# Mutating a minibinder against an MBL fold metallo-hydrolase

A tryptophan ended the target chain, closing a run of aromatic residues at the edge of the site, beside a stretch of largely hydrophobic strands. The target was an MBL fold metallo-hydrolase from Alteromonadales, possibly a single domain of it, and the binder was a 92-residue minibinder. All structures and binding effects here were computed, and experiments might show otherwise.

Target sequence: MIVGLFCTHVNAQSQSLELEAVSVSKNVYSVTSPFYGRPTVENKGWNSNSHFIVTTQGVLVFDTGSSEHIGNAIIAAVKRVTEQPIRWVVNSHSHADHWLGNAAFAKLGAELISTSLSAETMKSDGSVDVKAFFNMTKGATGESTLAIPTSTSPYFW

Starting binder sequence: MTEEEYRRILSIEEPPEAKIIAAAYIVALAFEKDDSDSLDPDEINEVIEDFAEVFGLTPEQAEELSNQANKSNQSDSDLLLMVLSFFAEKFF

In silico complex, binder last:
Amino acid sequence: MIVGLFCTHVNAQSQSLELEAVSVSKNVYSVTSPFYGRPTVENKGWNSNSHFIVTTQGVLVFDTGSSEHIGNAIIAAVKRVTEQPIRWVVNSHSHADHWLGNAAFAKLGAELISTSLSAETMKSDGSVDVKAFFNMTKGATGESTLAIPTSTSPYFW
Amino acid sequence: MTEEEYRRILSIEEPPEAKIIAAAYIVALAFEKDDSDSLDPDEINEVIEDFAEVFGLTPEQAEELSNQANKSNQSDSDLLLMVLSFFAEKFF
Repeated sequence: MIVGLFCTHVNAQSQSLELEAVSVSKNVYSVTSPFYGRPTVENKGWNSNSHFIVTTQGVLVFDTGSSEHIGNAIIAAVKRVTEQPIRWVVNSHSHADHWLGNAAFAKLGAELISTSLSAETMKSDGSVDVKAFFNMTKGATGESTLAIPTSTSPYFW
Repeated sequence: MTEEEYRRILSIEEPPEAKIIAAAYIVALAFEKDDSDSLDPDEINEVIEDFAEVFGLTPEQAEELSNQANKSNQSDSDLLLMVLSFFAEKFF
């Protein structure tokens, strides 16, 4: 029987990130982190906010966190509130904790959107950023695949 | 982005989804320009002015939005949530 070890089992084995989407207004949701600042073992790299809007044509997600693990947790949060497909991701800028979850969304076929300068910076810095978050979280962020936005011109719209 | 490109994307004939994406892109341009997780009041006002012009806000509506933005914590999340909530109410 698991007596005093129940807490250890819960802390160690069940820690997939279960992120909650909170309704801010009709069709607008926030996936808010209680942490900010540096990535740590405790926050597992979840140190920024994401948001999403449910539209009649799909879901737009704004920022994807610092890893594919976080990206997948955001996807799960979206799916708990809507059956609409995730169609678009917009990245606010090129800081690691806002876009390194992009690959999870790209695997769903979502269009990745950013400014061209952000995409250029992601290309130059992304591999170093993945390694930095991996080290600072003692591996919790994993080895995220880089998914650089290719929709960087408003003309395509 | 040139002003004409913004206007073409955000014409009144575009579907609401394109307008919301363009609004989020305008916020992204402001953060890219500053390369920061936050904007100061002048930068926030510039975003609101661009926003008001693109979406045809009255001066009263733009002033109200600017006042609300400058009262918040002024993080990228607070500004974005305010902008998205405004447009979700208007378009959905």

Each round mutated the baseline, meaning the best binder so far, and was compared with it.

## 1. Met1Leu/Ile21Phe/Tyr25Ala

The Met1Leu/Ile21Phe/Tyr25Ala variant lost much of its predicted affinity and could not be placed reliably. Binder Met1 had only grazed the target. In helix 2, however, Ile21 had packed against target Leu60 and Trp88, and Tyr25 against target Thr115 and Pro154, with a hydrogen bond to the Thr152 backbone. Crowding at position 21 or a cavity at 25 could have been responsible.

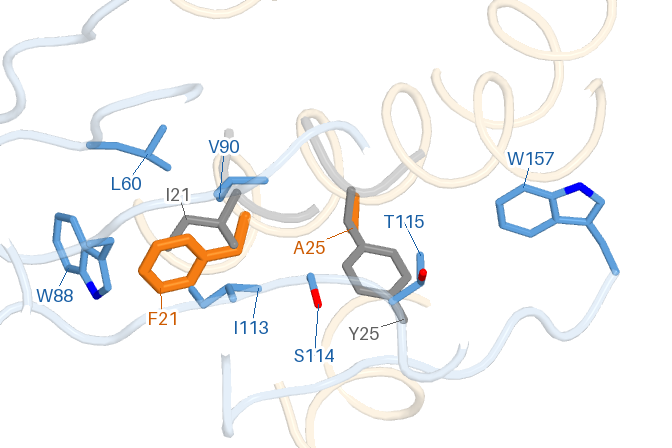
Ile21Phe and Tyr25Ala near target Leu60, Trp88 and Thr115, with old side chains in gray, new ones in orange and target residues in blue. Each close-up shows one of several predicted models, with close polar atoms joined by dashes; the description keeps to bonds found in a majority of the models.

## 2. Ser36Leu/Asp37His

For Ser36Leu/Asp37His, the predicted outcome was a large loss of affinity, with no dependable binding geometry. In this binder loop, Ser36 had brushed target His95, while Asp37 had hydrogen-bonded to His93 and His95. An added imidazole or a bulky leucine may have fitted poorly beside those histidines.

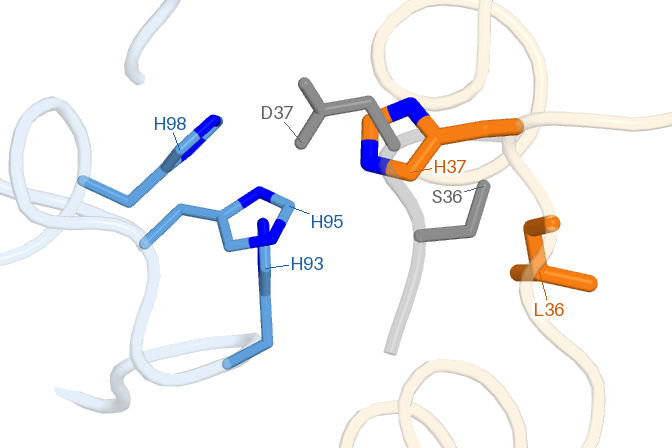
Ser36Leu and Asp37His beside target His93, His95 and His98.

## 3. Glu17Leu

Introducing Glu17Leu sharply lowered predicted binding and left the complex undefined. Glu17, in binder helix 2, had lain against target Thr55, Gln57 and Trp88 and hydrogen-bonded to Thr56. Leucine offered carbon for packing but no polar tip, which this partly polar patch probably required.

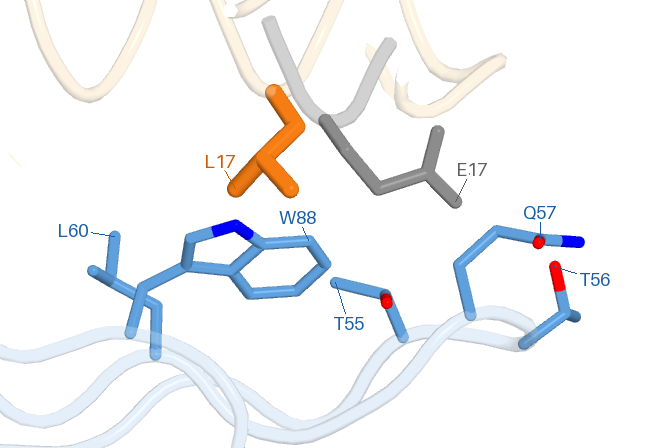
Glu17Leu among target Thr55, Thr56, Gln57 and Trp88.

## 4. Leu29Tyr/Glu32Met/Leu80Phe

The computed consequence of Leu29Tyr/Glu32Met/Leu80Phe for complex formation was a loss, and no trustworthy arrangement emerged. Binder Leu29 and Glu32 had both touched target Thr115, with Glu32 hydrogen-bonding to it and also reaching Leu117. Leu80, in helix 5, had rested on target His51 and Phe62. The cost of the added rings could not be separated from that of the missing carboxylate.

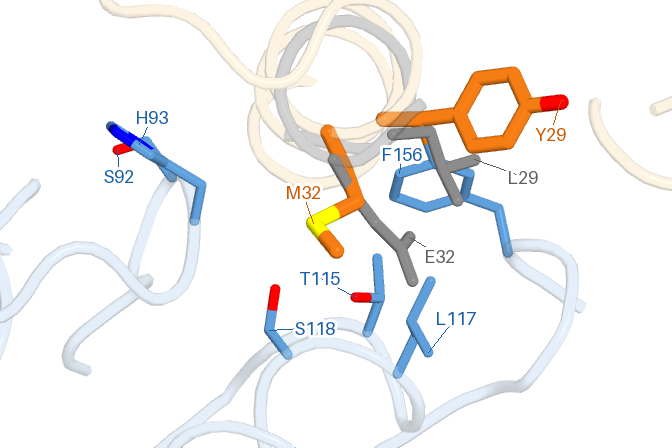
Leu29Tyr and Glu32Met near target Thr115 and Leu117.

## 5. Ile21Phe/Ala22Glu/Asp37Ser

I judged Ile21Phe/Ala22Glu/Asp37Ser a heavy loser in predicted binding; its position on the target was unresolved. The mutations put a ring where binder Ile21 had met target Leu60 and Trp88, put a charge where Ala22 had met target Trp157, and shortened the histidine-binding Asp37. Ile21Phe had now appeared in two weakened variants, though never alone.

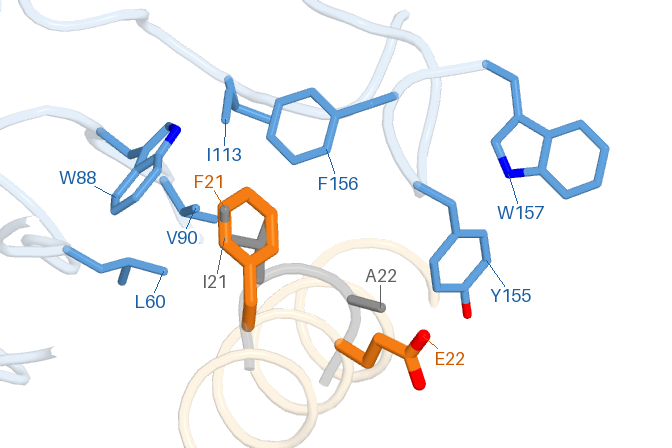
Ile21Phe and Ala22Glu near target Leu60, Trp88 and Trp157.

## 6. Leu10Lys/Leu29Lys/Phe31Ile

The Leu10Lys/Leu29Lys/Phe31Ile variant gained predicted affinity and became the baseline. Binder position 10 made no lasting contact before or after, and Lys29 packed on target Thr115 as leucine had. Ile31 settled against target His93, which phenylalanine had only skimmed. That closer fit may have helped, but it was not isolated. Binder Asp37 lost its hydrogen bonds to the target histidines, suggesting that they were dispensable.

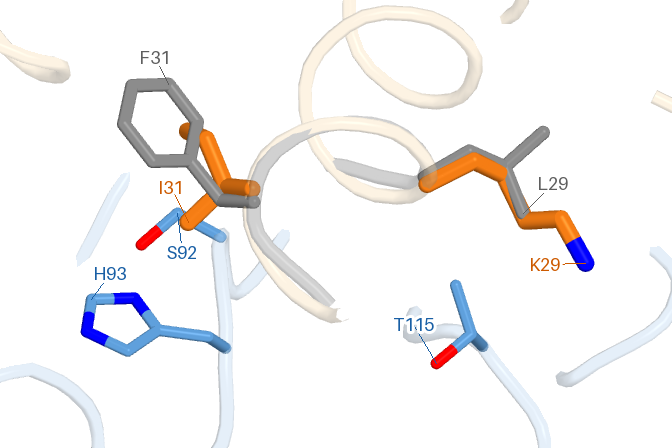
Leu29Lys and Phe31Ile beside target Ser92, His93 and Thr115.

## 7. Ile20Pro

For Ile20Pro, the prediction was a steep fall in affinity. Binder Ile20 had packed on target Ile53, whereas proline only grazed Ile53, Thr55 and Leu60. Lacking an amide hydrogen, proline probably also disturbed helix 2. Helix 5 gained contacts with target Ser25 and Val28, but binder Ser77 lost its backbone hydrogen bond with target His51.

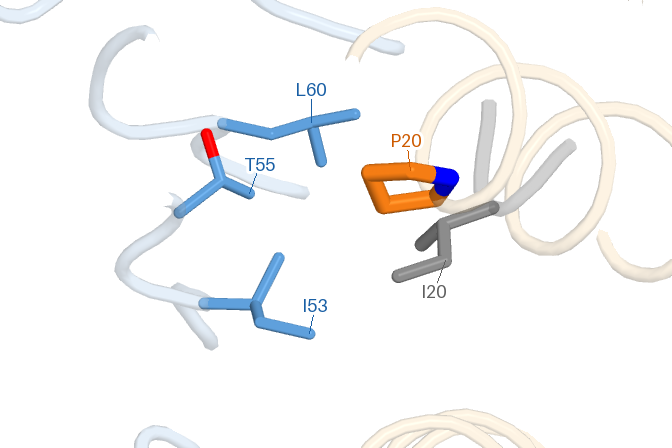
Ile20Pro facing target Ile53, Thr55 and Leu60.

## 8. Arg8Tyr

Introducing Arg8Tyr raised predicted binding, and the mutation was carried forward. In binder helix 1, arginine had packed only on target Tyr155. Tyrosine kept that contact, added Pro154 and Trp157, and hydrogen-bonded to the Trp157 backbone, while binder Ile21 gained target Phe156. A rigid ring with a hydroxyl appeared to suit this aromatic tail better than a flexible cation.

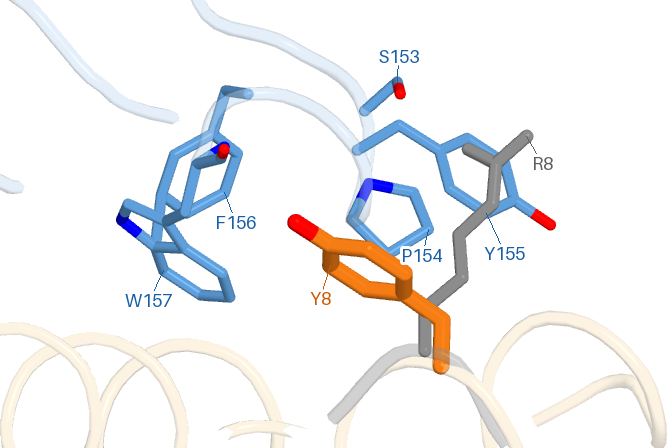
Arg8Tyr against target Pro154, Tyr155 and Trp157.

## 9. Ala22Leu/Leu84Met

Ala22Leu/Leu84Met carried a computed cost for complex formation. Binder Leu22 reached target Pro154 and Phe156, where alanine had by then made no stable contact. Met84 added target His51 to leucine's partners, Ile53 and Phe62. Helix 1, however, gained contacts with target Trp157 while losing some with Pro154 and Tyr155, so the extra bulk may have displaced better packing.

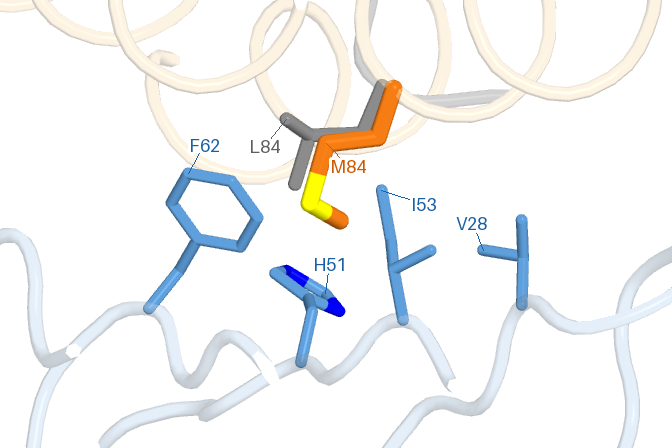
Leu84Met over target His51, Ile53 and Phe62.

## 10. Tyr25Phe/Ser77Leu

I counted Tyr25Phe/Ser77Leu a major setback for predicted binding. Binder Phe25 kept target Thr115 but exchanged Pro154 for Ser114 and Phe156, and binder Glu5 and Ile9 also left Pro154. Leu77 packed on target His51 without serine's hydrogen bonds. Removing either hydroxyl may have mattered, and new hydrogen bonds from binder Glu32 to target Ser118 did not compensate.

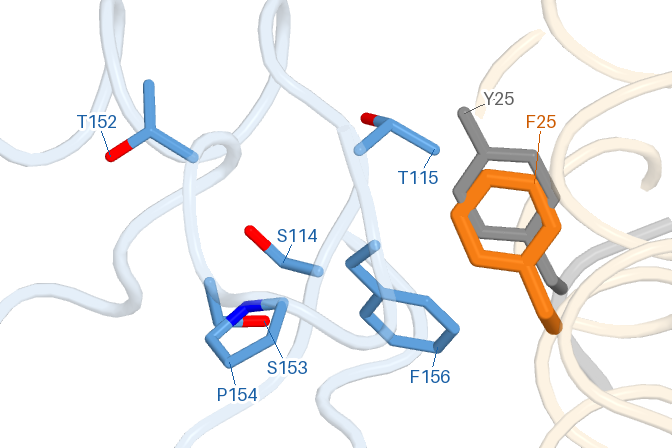
Tyr25Phe near target Ser114, Thr115, Pro154 and Phe156.

## 11. Glu17Asn

The Glu17Asn variant suffered a large drop in predicted affinity and had no credible placement. In this baseline, binder Glu17 hydrogen-bonded to target Thr55 and packed on Thr55, Gln57, Leu60 and Trp88. Asparagine was polar, but shorter and neutral. Taken with Glu17Leu, this suggested that the position needed glutamate's reach, its charge or both.

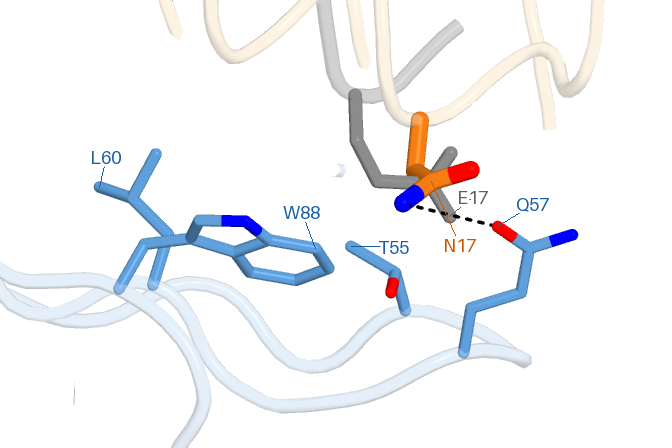
Glu17Asn among target Thr55, Gln57, Leu60 and Trp88.

## 12. Glu5Asp/Ile21Met/Ala24Val

For Glu5Asp/Ile21Met/Ala24Val, the modelled outcome was much weaker affinity. Binder Asp5 traded packing on target Pro154 for a hydrogen bond to Tyr155. Met21 retained target Leu60, Trp88, Val90 and Trp157 but lost Ile113 and Phe156, while Val24 added target Val90 to Phe62. Binder Tyr8 also lost its hydrogen bond to the target's Trp157 backbone. Isoleucine's branched shape may have filled the pocket better, although any of the mutations could have contributed.

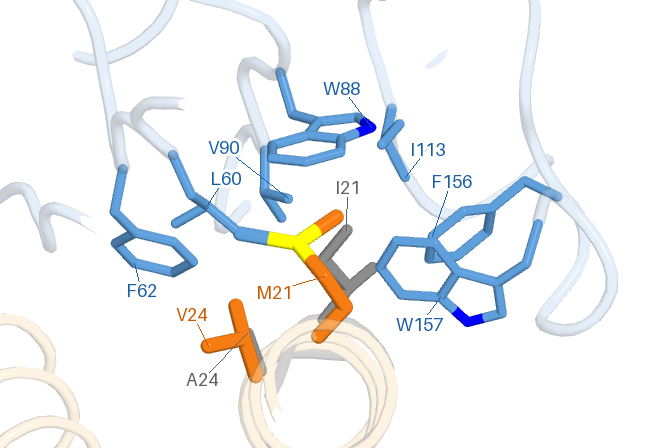
Ile21Met and Ala24Val near target Leu60, Phe62, Trp88, Val90 and Ile113.

## 13. Glu89Asp/Phe92Leu

Introducing Glu89Asp/Phe92Leu greatly raised predicted binding, and both mutations entered the baseline. Binder position 89 stayed clear of the target. At the binder's C-terminus, Leu92 kept phenylalanine's contact with target Thr55 and added Asn27. Elsewhere, binder Leu84 gained target His51 and binder Ile20 lost target Ile53. The smaller terminal residue may have let helix 5 seat better, but these modest changes did not explain so large a gain.

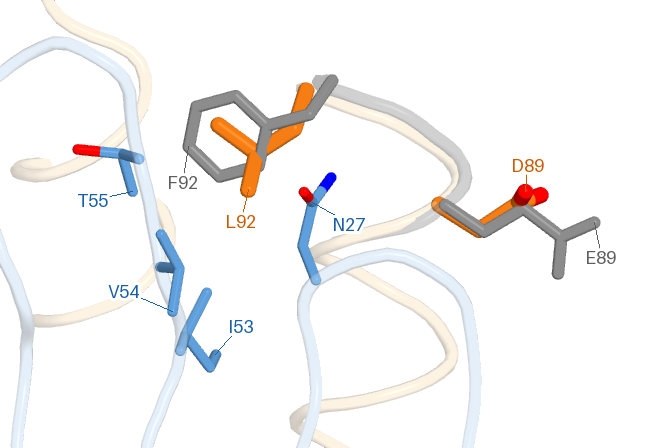
Glu89Asp and Phe92Leu, shown with target Asn27, Ile53 and Thr55.

## 14. Glu4Pro/Ser77Glu

The computed effect of Glu4Pro/Ser77Glu on complex formation was a loss. Binder Pro4 gave up glutamate's contact with target Tyr155, and Glu77 hydrogen-bonded to target Asn49 instead of His51. The binder shifted, gaining some packing along helix 2 while helix 1 lost contacts with target Pro154 and Tyr155. Either proline in that helix or the longer residue at 77 could have moved it.

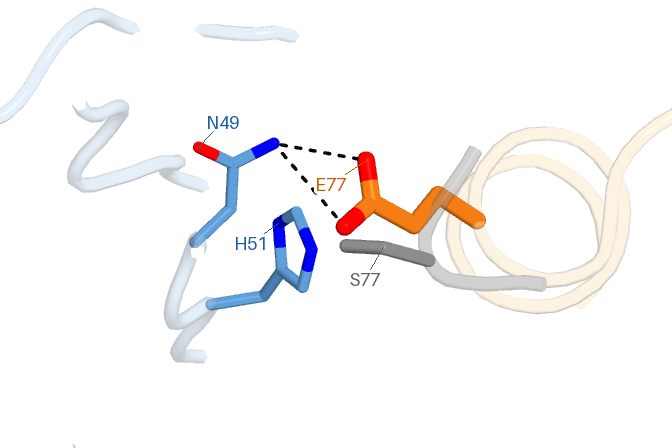
Ser77Glu beside target Asn49 and His51.

## 15. Leu81Ala

I rated Leu81Ala a severe loss for predicted binding. Leu81, in binder helix 5, had packed on target Val24 and His51, whereas alanine hardly reached Ser30 and His51. Neighbouring binder residues gained contacts, but the methyl group probably left too much of this strand surface uncovered.

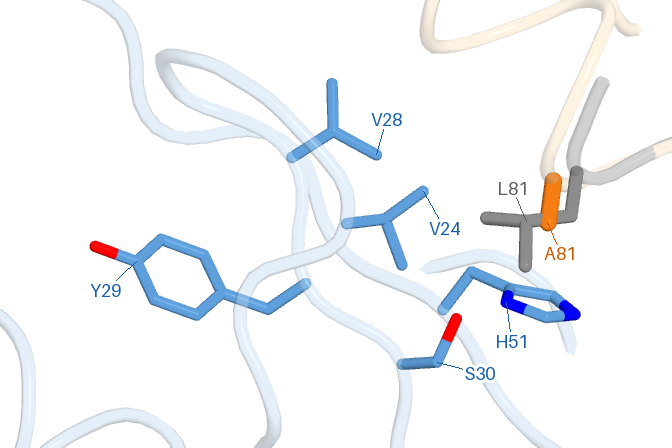
Leu81Ala above target Val24, Ser30 and His51.

## 16. Tyr25His/Glu32Leu/Ser85Met

The Tyr25His/Glu32Leu/Ser85Met variant was predicted to bind far more weakly, in no well-defined orientation. Histidine replaced the larger binder ring that had lain on target Thr115 and Pro154, and Leu32 could not reproduce glutamate's hydrogen bond to Thr115. Methionine added bulk where binder Ser85 had just brushed target Val24, Ser25 and Val28. Their separate contributions remained unknown.

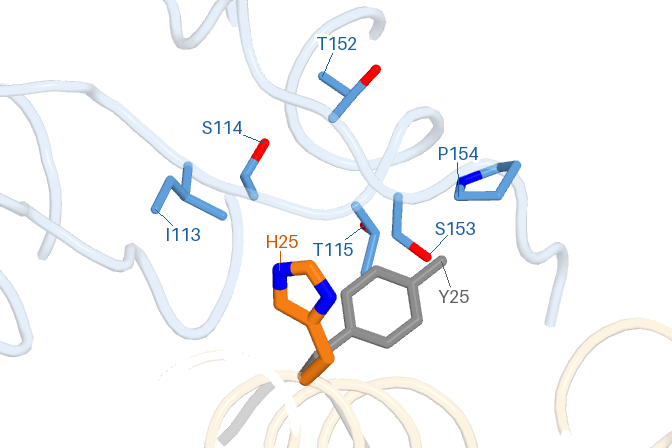
Tyr25His near target Thr115, Thr152 and Pro154.

## The resulting design

The best design came from round 13 and carried Arg8Tyr/Leu10Lys/Leu29Lys/Phe31Ile/Glu89Asp/Phe92Leu. Its interface was confidently modelled, and its predicted binding far exceeded that of the starting binder.

Final binder sequence: MTEEEYRYIKSIEEPPEAKIIAAAYIVAKAIEKDDSDSLDPDEINEVIEDFAEVFGLTPEQAEELSNQANKSNQSDSDLLLMVLSFFADKFL

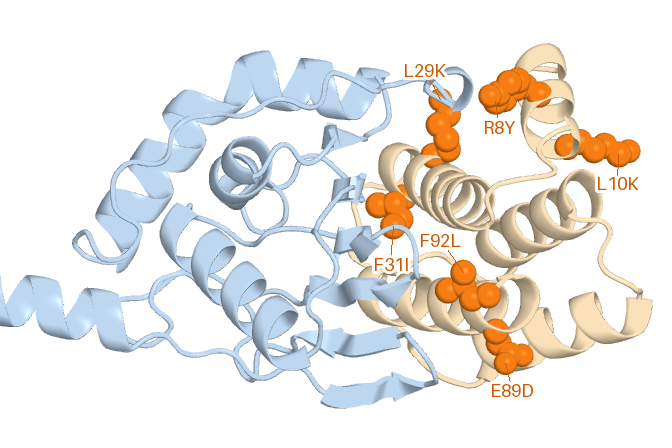
The whole final complex, with the target in pale blue, the binder in pale orange and side chains that differ from the start as orange spheres.

## What the predictions favored

Single mutations gave the firmest guidance. The predictions favored tyrosine at binder position 8 against the target's Pro154–Trp157 tail, a long acidic side chain at 17 beside target Thr55 and Trp88, and a leucine-sized hydrophobe at 81 over target Val24 and His51. They disfavored proline at 20, within the central helix.

Combined mutations gave more tentative support to binder Ile21 in the hydrophobic pocket around target Leu60 and Trp88, Tyr25 and Glu32 at target Thr115, and a small hydrogen-bonding Ser77 at target His51. Aliphatic residues at 31 and 92, against target His93 and Asn27/Thr55 respectively, accompanied predicted gains. The changes to avoid were those that stripped these polar groups, shortened the packing side chains, or added bulk at the expense of helix 1's hold on target Pro154 and Tyr155.